The target is a phosphopantetheine-binding protein from Nocardia, or possibly one domain of it, and the binder is a 125-residue nanobody.

Target sequence: MTSSIEEQIGRIIAGLAPKADISIEPNSRLVEDLGFNSLILLELAIALEAEFSLPDLDPSAAAQIVTVADVIELTVGRLPAAESEPV

Starting nanobody: QVQLVESGGGLVQAGGSLRLACIASGRTDSLRVTAWFRQAPGKEREFVAAITLKFGNTYYGESVKGRFTISRDNAKNTVYLQMNRLKPEDTAVYFCAARSRVSRGRRRPELYDFWGQGTQVTVSS

This is the structural model for those sequences.
């Protein structure tokens, strides 16, 4: 897999979003812009944990997630340093 | 639309400490990452440290890990670099840089949108 982690996260979000014709950008809001509900947010968390082998997510950080960029920042910050800094 | 101003540079003896500040002004609400780079005379610009602004993830260059600490105060739109156990090799102009994207490449200066003018740090032996 040569895709960036940001591209992989974007594809996971796009695959879960109810509105297929909406552009997904870093500042897109999961609920208000992409139509996520609480079930889809849980499915997103499960998909990210499975894809990136993430440890349990801190609930206080999860509560702060609003946008695609927030998901990227939180996910990238939980990766081992070698995986978070490809060159 | 974003201006970055560094402060806290100066002359210090080897083994000493300095704290740099990077103060952001303008349309700062979209900023996601702030980093410090440094450049010594005749050398290429070197990554020092970065912090993500919402969740506070930190990253350090190998030459400064364990000696430098990056932190943020979002209420003041300020990012700090605490530099301890300074060595003459740390002598450089230190630049603050910021970007709105969280993507990887935090060590790559070409991916930063906004830059300060730099502050001189000189460590004497």
């Amino acid at each position: 897999m040569t895709s960036s982690i940001e591209e992989q996260i974007g594809r996971i979000i796009a695959g879960l979003a109810p509105k297929a014709d909406i552009s997904i950008e870093p500042n897109s809001r999961l609920v208000e812009d992409l139509g996520f509900n609480s079930l889809i947010l849980l499915e997103l968390a499960i998909a990210l944990e499975a894809e990136f082998s993430l440890p349990d997510l801190d609930p206080s950080a999860a509560a702060q997630i609003v946008t695609v960029a927030d998901v990227i920042e939180l996910t990238v910050g939980r990766l081992p340093a070698a995986e978070s800094e490809p060159v | 639309q974003v201006q970055l101003v560094e402060s806290g540079g100066g002359l210090v003896q080897a083994g000493g400490s300095l704290r740099l500040a990077c103060i952001a002004s303008g349309r700062t609400d979209s900023l996601r990452v702030t980093a410090w780079f440094r450049q010594a005379p005749g050398k290429e610009r070197e990554f020092v440290a970065a912090i993500t602004l919402k969740f506070g993830n930190t990253y350090y260059g190998e030459s400064v890990k364990g000696r430098f600490t990056i932190s943020r105060d979002n209420a003041k739109n300020t990012v700090y670099l605490q530099m301890n156990r300074l060595k003459p090799e740390d002598t450089a102009v230190y630049f603050c840089a910021a970007r709105s994207r969280v993507s990887r490449g935090r060590r790559r200066p070409e991916l930063y949108d906004f830059w300060g003018q730099g502050t001189q740090v000189t460590v004497s032996s």

The target's site centers on the helix from Ala69 to Arg78, which carries the acidic Asp70 and Glu73. It extends to Ala61 and Gln64, to Ile5 and Glu6, and along the C-terminal tail. Residues are numbered sequentially along each chain, without an antibody numbering scheme.

All structures and effects here come from computation, and none was measured in an experiment. Each candidate is made from the best design so far, called the reference, and compared with it. Mutations are always in the nanobody.

## Candidate 1

Arg107 to Tyr changes a CDR3 residue that only grazes the target's Glu85. Predicted affinity is essentially unchanged, and the starting design remains the reference. The tyrosine rests against Glu85, and the binder's Arg101 gains a salt bridge to the target's Glu6, but these contacts bring no clear advantage.

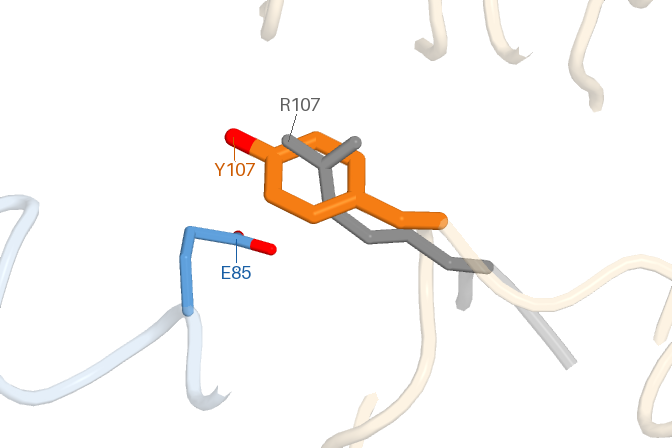
Arg107 to Tyr beside Glu85, with the old side chain in gray, the new one in orange and target residues in blue. Here and below, any dashes link polar atoms that lie close in one sampled model; only those that persist from model to model count as bonds in the text.

## Candidate 2

Gly105 to Asp replaces another CDR3 residue with just a glancing contact to the target's Glu85. The modelled interface improves, making this the reference.

Asp105 has no stable partner itself. Elsewhere, the binder's Arg101 pairs with Glu6, Arg32 lies against Asp70 and Val102 meets Val76, while Ser103 leaves Glu6 and Arg104 leaves Pro86. Replacing a flexible glycine may favor a different loop shape, so the benefit is probably indirect.

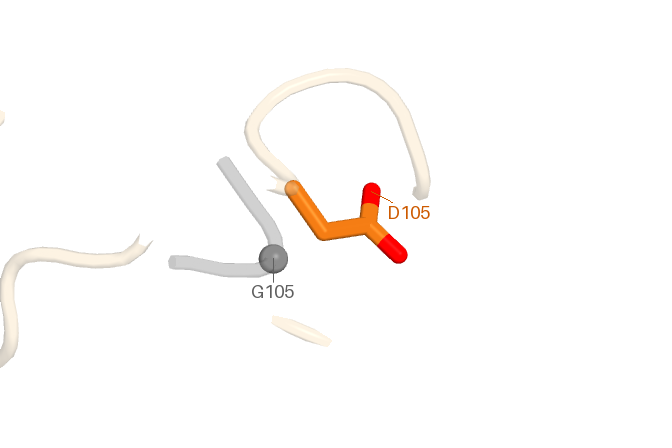
Gly105 to Asp, with no target residue near enough to be drawn.

## Candidate 3

Arg32 to Asn alters a CDR1 residue that sits against the target's Ala69 and Asp70 and forms salt bridges with Asp70 and Glu73. Predicted affinity decreases sharply, and the mutation is dropped. The complex can no longer be modelled reliably. Short, neutral asparagine presumably lacks both the reach and the charge to engage these carboxylates.

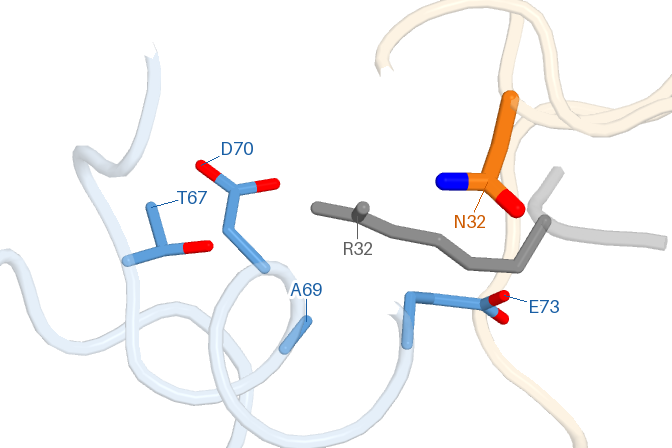
Arg32 to Asn, with the target's Thr67, Ala69, Asp70 and Glu73.

## Candidate 4

In CDR2, Lys54 to Thr replaces a side chain that lies along the target's Gln64 and Asp70, hydrogen bonding to the Gln64 backbone and forming a salt bridge with Asp70. Its own backbone bonds to Glu73. This candidate is far inferior by the score and is set aside.

Threonine keeps the backbone bond and adds a hydrogen bond to Glu73, but loses Gln64 and Asp70. A nearby polar contact apparently cannot replace lysine's long, charged reach.

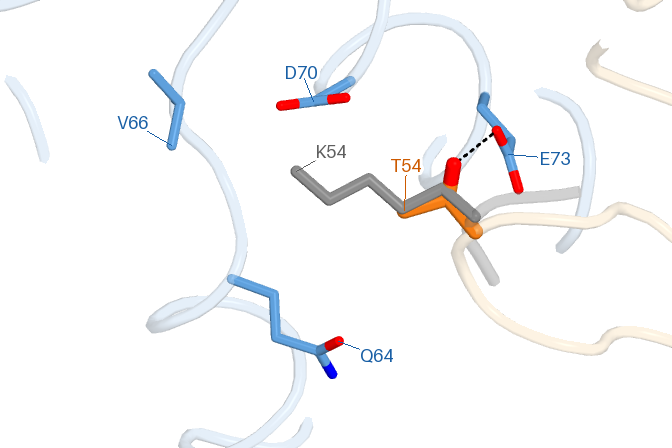
Lys54 to Thr, with the target's Gln64, Val66, Asp70 and Glu73.

## Candidate 5

Arg32 to Tyr is combined with Thr52 to Lys. The arginine pairs with the target's Asp70 and Glu73, while the CDR2 threonine nestles against Glu73 and hydrogen bonds to it. The pair is computed to be strongly unfavorable, so neither is kept.

No trustworthy binding arrangement emerges. Tyrosine removes a positive charge and lysine may crowd Glu73, but this candidate cannot separate their effects.

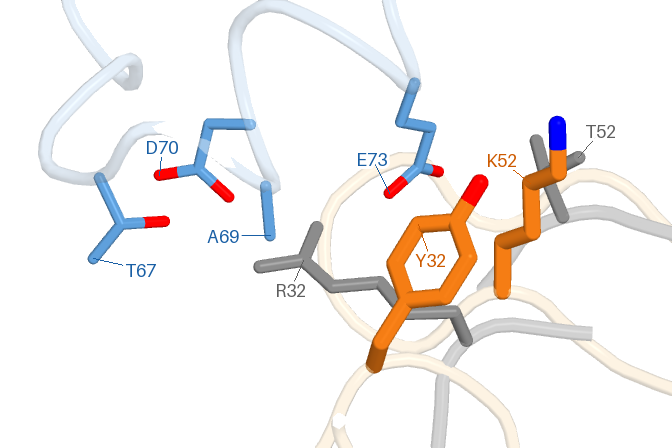
Arg32 to Tyr and Thr52 to Lys, with the target's Thr67, Ala69, Asp70 and Glu73.

## Candidate 6

Thr52 to Arg and Lys54 to Arg change the residue that hydrogen bonds to the target's Glu73 and the one that reaches Gln64 and Asp70. The modelled interface deteriorates severely, and the reference stands.

The nanobody's placement is again uncertain. Arginines might seem suited to an acidic patch, but their bulky ends may not fit here. Either mutation, or both, could be responsible.

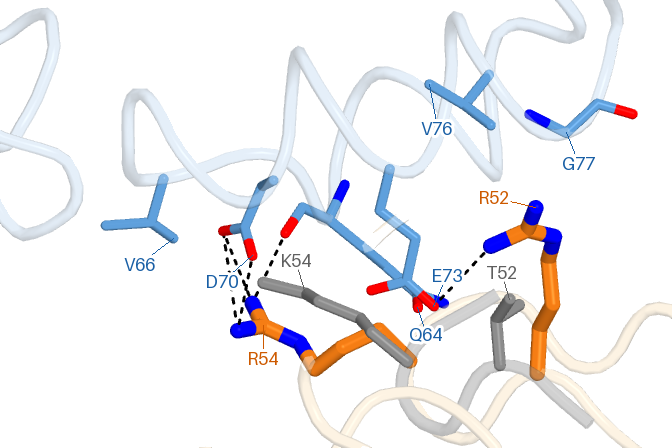
Thr52 to Arg and Lys54 to Arg, with target residues including Gln64, Asp70 and Glu73.

## Candidate 7

Arg101 to Glu reverses the charge of the CDR3 residue that forms a salt bridge with the target's Glu6. Predicted affinity decreases, so arginine stays. The glutamate makes no lasting contact with the target, probably because an attraction to Glu6 has become a repulsion.

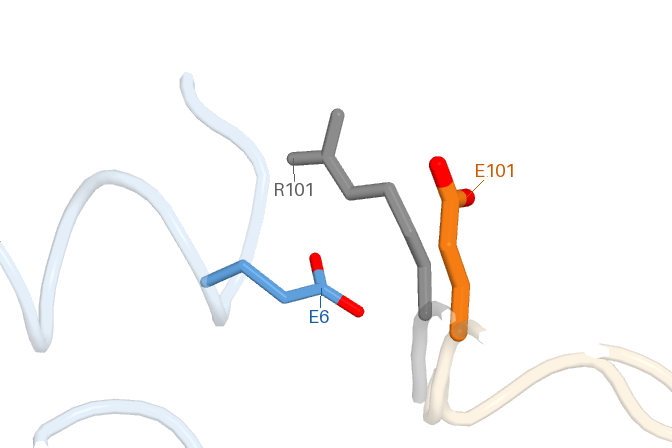
Arg101 to Glu near the target's Glu6.

## Candidate 8

Thr52 to Lys now comes alone, replacing the threonine that touches and hydrogen bonds to the target's Glu73. By the score it is much inferior, and it is discarded.

With no dependable model of the complex, this mutation alone suffices to reproduce the outcome of candidate 5. Every long, basic replacement tried here accompanies a large loss, suggesting that a compact hydrogen-bonding residue fits better even beside a negative charge.

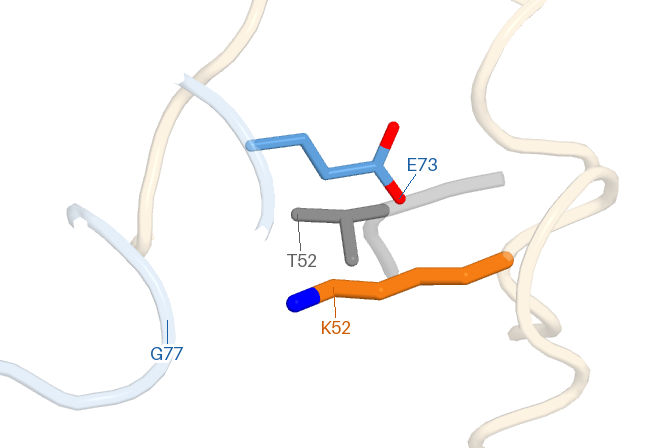
Thr52 to Lys, with the target's Glu73 and Gly77.

## Candidate 9

Arg107 to Tyr returns, this time with Asp105 present and the arginine holding no steady contact with the target. The mutation is computed to be favorable and enters the reference.

Tyr107 settles against the target's Ala81. The binder's Arg104 gains a backbone-to-backbone hydrogen bond with Ala82, and its Tyr59 meets Gly77. The ring may help seat the target's tail along CDR3. Since the same mutation was neutral in candidate 1, its value seems to depend on Asp105.

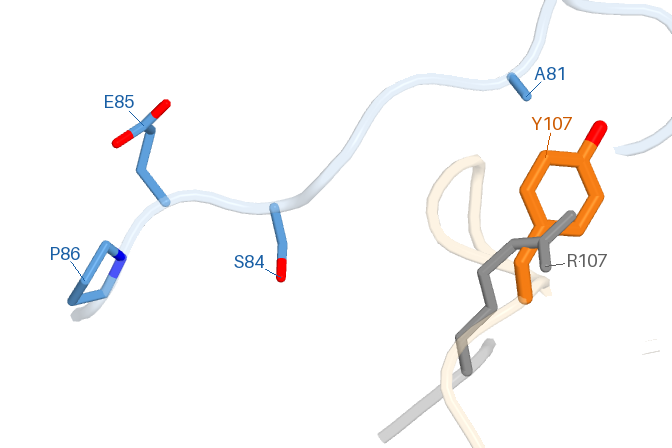
Arg107 to Tyr, with the target's Ala81, Ser84, Glu85 and Pro86.

## Candidate 10

Arg101 to Glu is paired with Val102 to Phe in CDR3. The arginine bridges to the target's Glu6, and the valine rests on Glu73 and Val76. Predicted affinity decreases steeply, and both mutations are dropped.

Glu101 again finds no partner, while Phe102 touches the same residues as valine. The binder's Tyr107 gains Glu85, but Arg32 loses its close fit to Glu73, Arg104 leaves Ala81, and Arg106 loses its bond to the Val76 backbone. The loss exceeds that of Glu101 alone, hinting at crowding by the ring, although the reference has also changed since then.

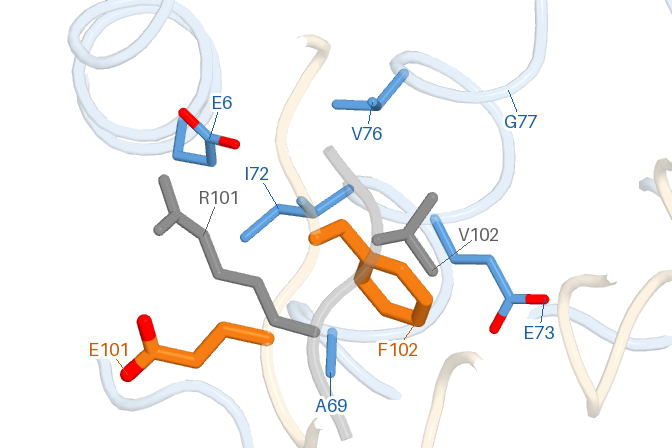
Arg101 to Glu and Val102 to Phe, with target residues including Glu6, Glu73 and Val76.

## Candidate 11

Leu53 to Arg and Asn57 to Asp both fall in CDR2, where the leucine skims the target's Glu73 and the asparagine lies against Gly77. The candidate is superior by the score, and both mutations are carried forward.

Arg53 is as peripheral as leucine was, whereas Asp57 meets the target's Arg78 and forms a salt bridge. That charge pair is the likeliest explanation, though neither mutation is tested alone.

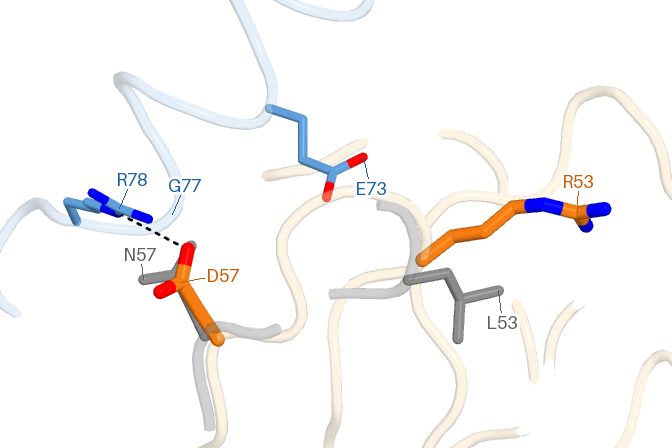
Leu53 to Arg and Asn57 to Asp, with the target's Glu73, Gly77 and Arg78.

## Candidate 12

Ser103 to Ala accompanies Tyr107 to Arg. The serine only brushes the target's Val76, while the tyrosine sits on Ala81. The modelled interface deteriorates, leaving the reference as it was.

Ala103 still brushes Val76, and Arg107 scarcely reaches Pro86. The binder's Arg104 loses Ala81 and its backbone bond to Ala82, and Arg106 loses its bond to the Leu79 backbone. This fits a role for tyrosine in organizing the tail contacts, though Ala103 may contribute.

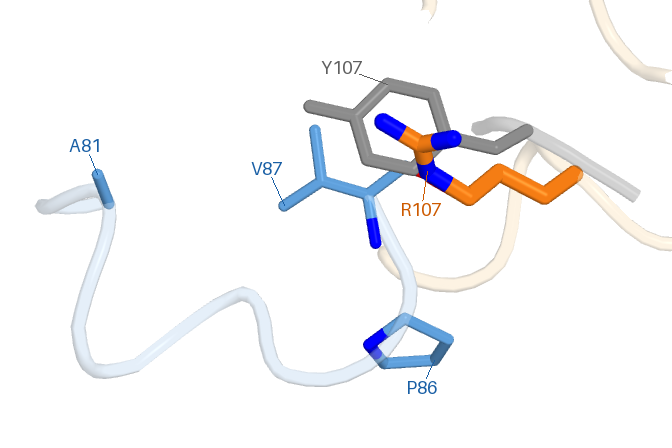
Tyr107 to Arg, with the target's Ala81, Pro86 and Val87.

## Candidate 13

Arg53 to Leu comes with Arg106 to Ser. Arg53 lightly touches the target's Glu73, while Arg106 in CDR3 hydrogen bonds to the backbone of Val76 and Leu79. Together they are computed to be highly unfavorable and are not retained.

Leu53 remains peripheral, Ser106 has no stable contact, and the nanobody shifts. Its Asp57 gains Gly77 and Tyr107 gains Pro86, but Tyr59 leaves Gly77 and Arg32 fits less closely to Glu73. Arginine can donate hydrogen bonds to carbonyls at a helix end that serine may not reach, so position 106 is the likelier cause, though it is not isolated.

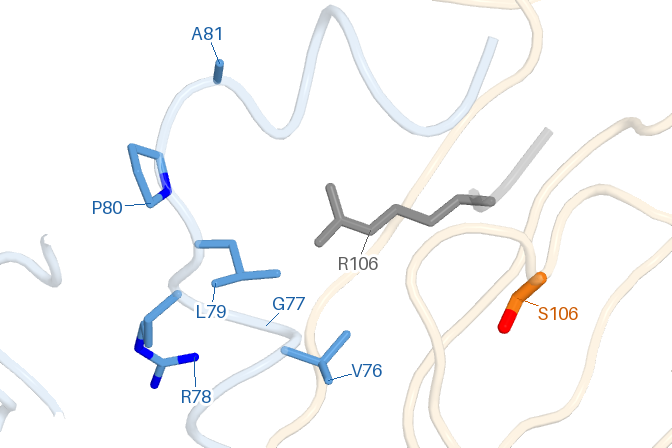
Arg106 to Ser, with the target's stretch from Val76 to Ala81.

## Candidate 14

Phe55 to Leu shrinks a CDR2 residue lodged among the target's Ala61, Ile65, Asp70, Glu73 and Leu74, with its backbone bonded to Glu73. There is a large decrease in predicted affinity, so phenylalanine stays.

Leucine keeps most of these contacts and picks up Gln64, but loses Ile65 and Asp70. The binder's Arg106 also loses its hydrogen bonds, and Arg32 its close fit to Glu73. The pocket seems to need the broad ring as well as hydrophobicity.

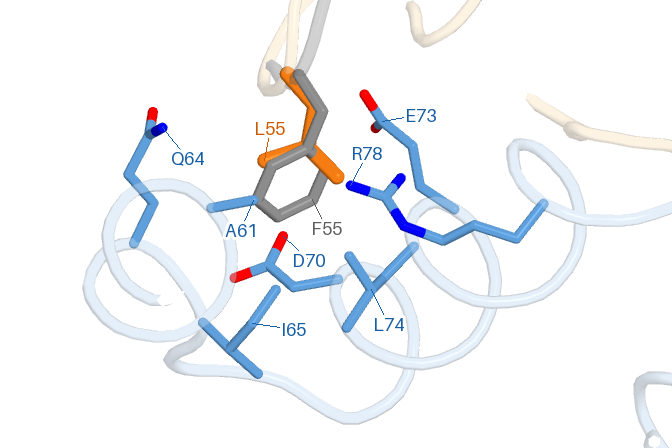
Phe55 to Leu, with target residues including Ala61, Ile65, Asp70, Glu73 and Leu74.

## Candidate 15

Tyr59 to Gly removes a CDR2 side chain that covers the target's Gly77 and hydrogen bonds to its backbone. The result is inferior by the score and is left behind.

Glycine makes no persistent contact, and the nanobody moves. Its Asp57 meets Gly77, but Arg104 loses Ala81 and the Pro80 backbone, and Arg32 sits less snugly on Glu73. Tyrosine probably helps fix the binding orientation.

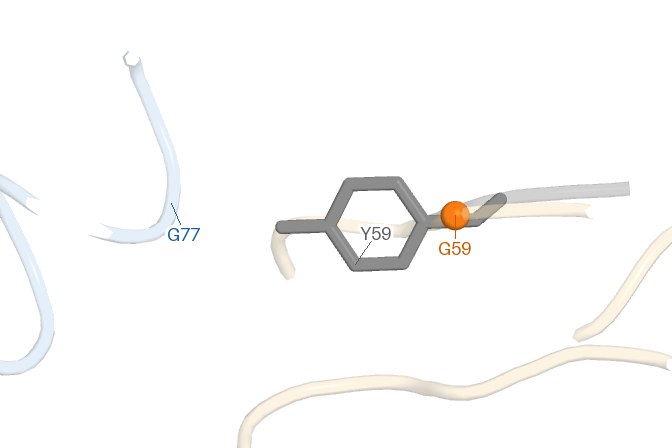
Tyr59 to Gly beside the target's Gly77.

## Candidate 16

Arg108 to Gln neutralizes a CDR3 residue in marginal contact with the target's Glu83. The modelled interface neither improves nor deteriorates appreciably, and the reference is kept. Glutamine has no steady partner, suggesting that this edge position contributes little.

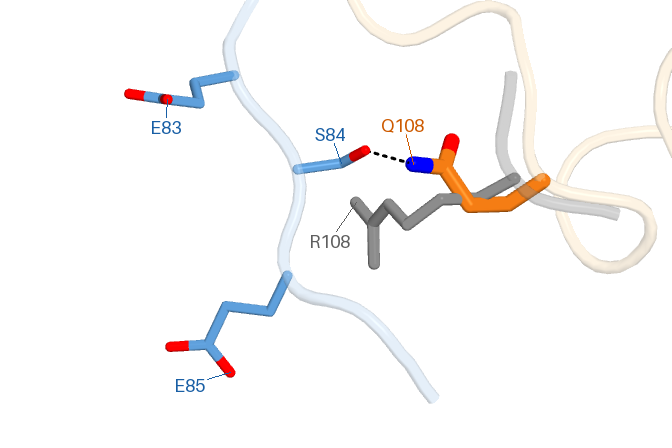
Arg108 to Gln, with the target's Glu83, Ser84 and Glu85.

## The best design

Candidate 11 is the best overall, carrying Leu53 to Arg, Asn57 to Asp, Gly105 to Asp and Arg107 to Tyr. It is far superior to the start by the score, and its interface is predicted with confidence.

Final sequence: QVQLVESGGGLVQAGGSLRLACIASGRTDSLRVTAWFRQAPGKEREFVAAITRKFGDTYYGESVKGRFTISRDNAKNTVYLQMNRLKPEDTAVYFCAARSRVSRDRYRPELYDFWGQGTQVTVSS

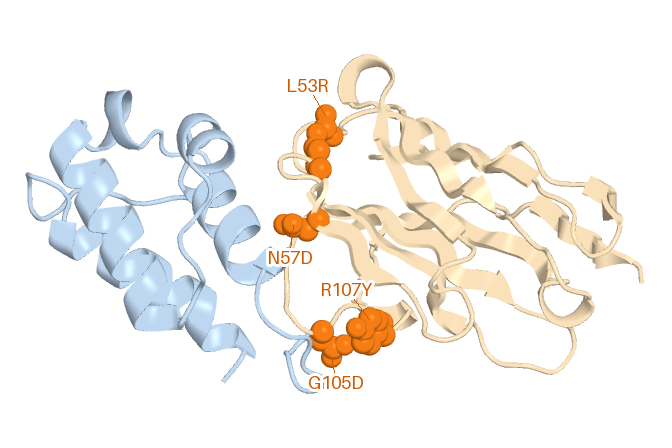
The final complex, with the target in pale blue, the binder in pale orange and side chains that differ from the start as orange spheres.

## What this target wants

The predictions favor a core built around the target's Asp70 and Glu73: long, positive side chains at binder positions 32 and 54, a compact hydrogen-bonding threonine at 52, and an aromatic ring at 55 filling the pocket by Ile65 and Leu74.

Around that core, they favor Arg101 opposite the target's Glu6, Tyr59 over Gly77 and, less certainly, Asp57 opposite Arg78 and a small hydrophobic residue at 102. Along the tail, the preferred CDR3 combines Asp105 with Tyr107 on Ala81, while Arg104 and Arg106 bond to the target's backbone.

The models argue against shortening the side chains at 32, 54, 55 or 59, probably also 106, and against an acid at 101. They also disfavor a long basic residue at 52: even on this acidic surface, positive charge appears useful only where it fits.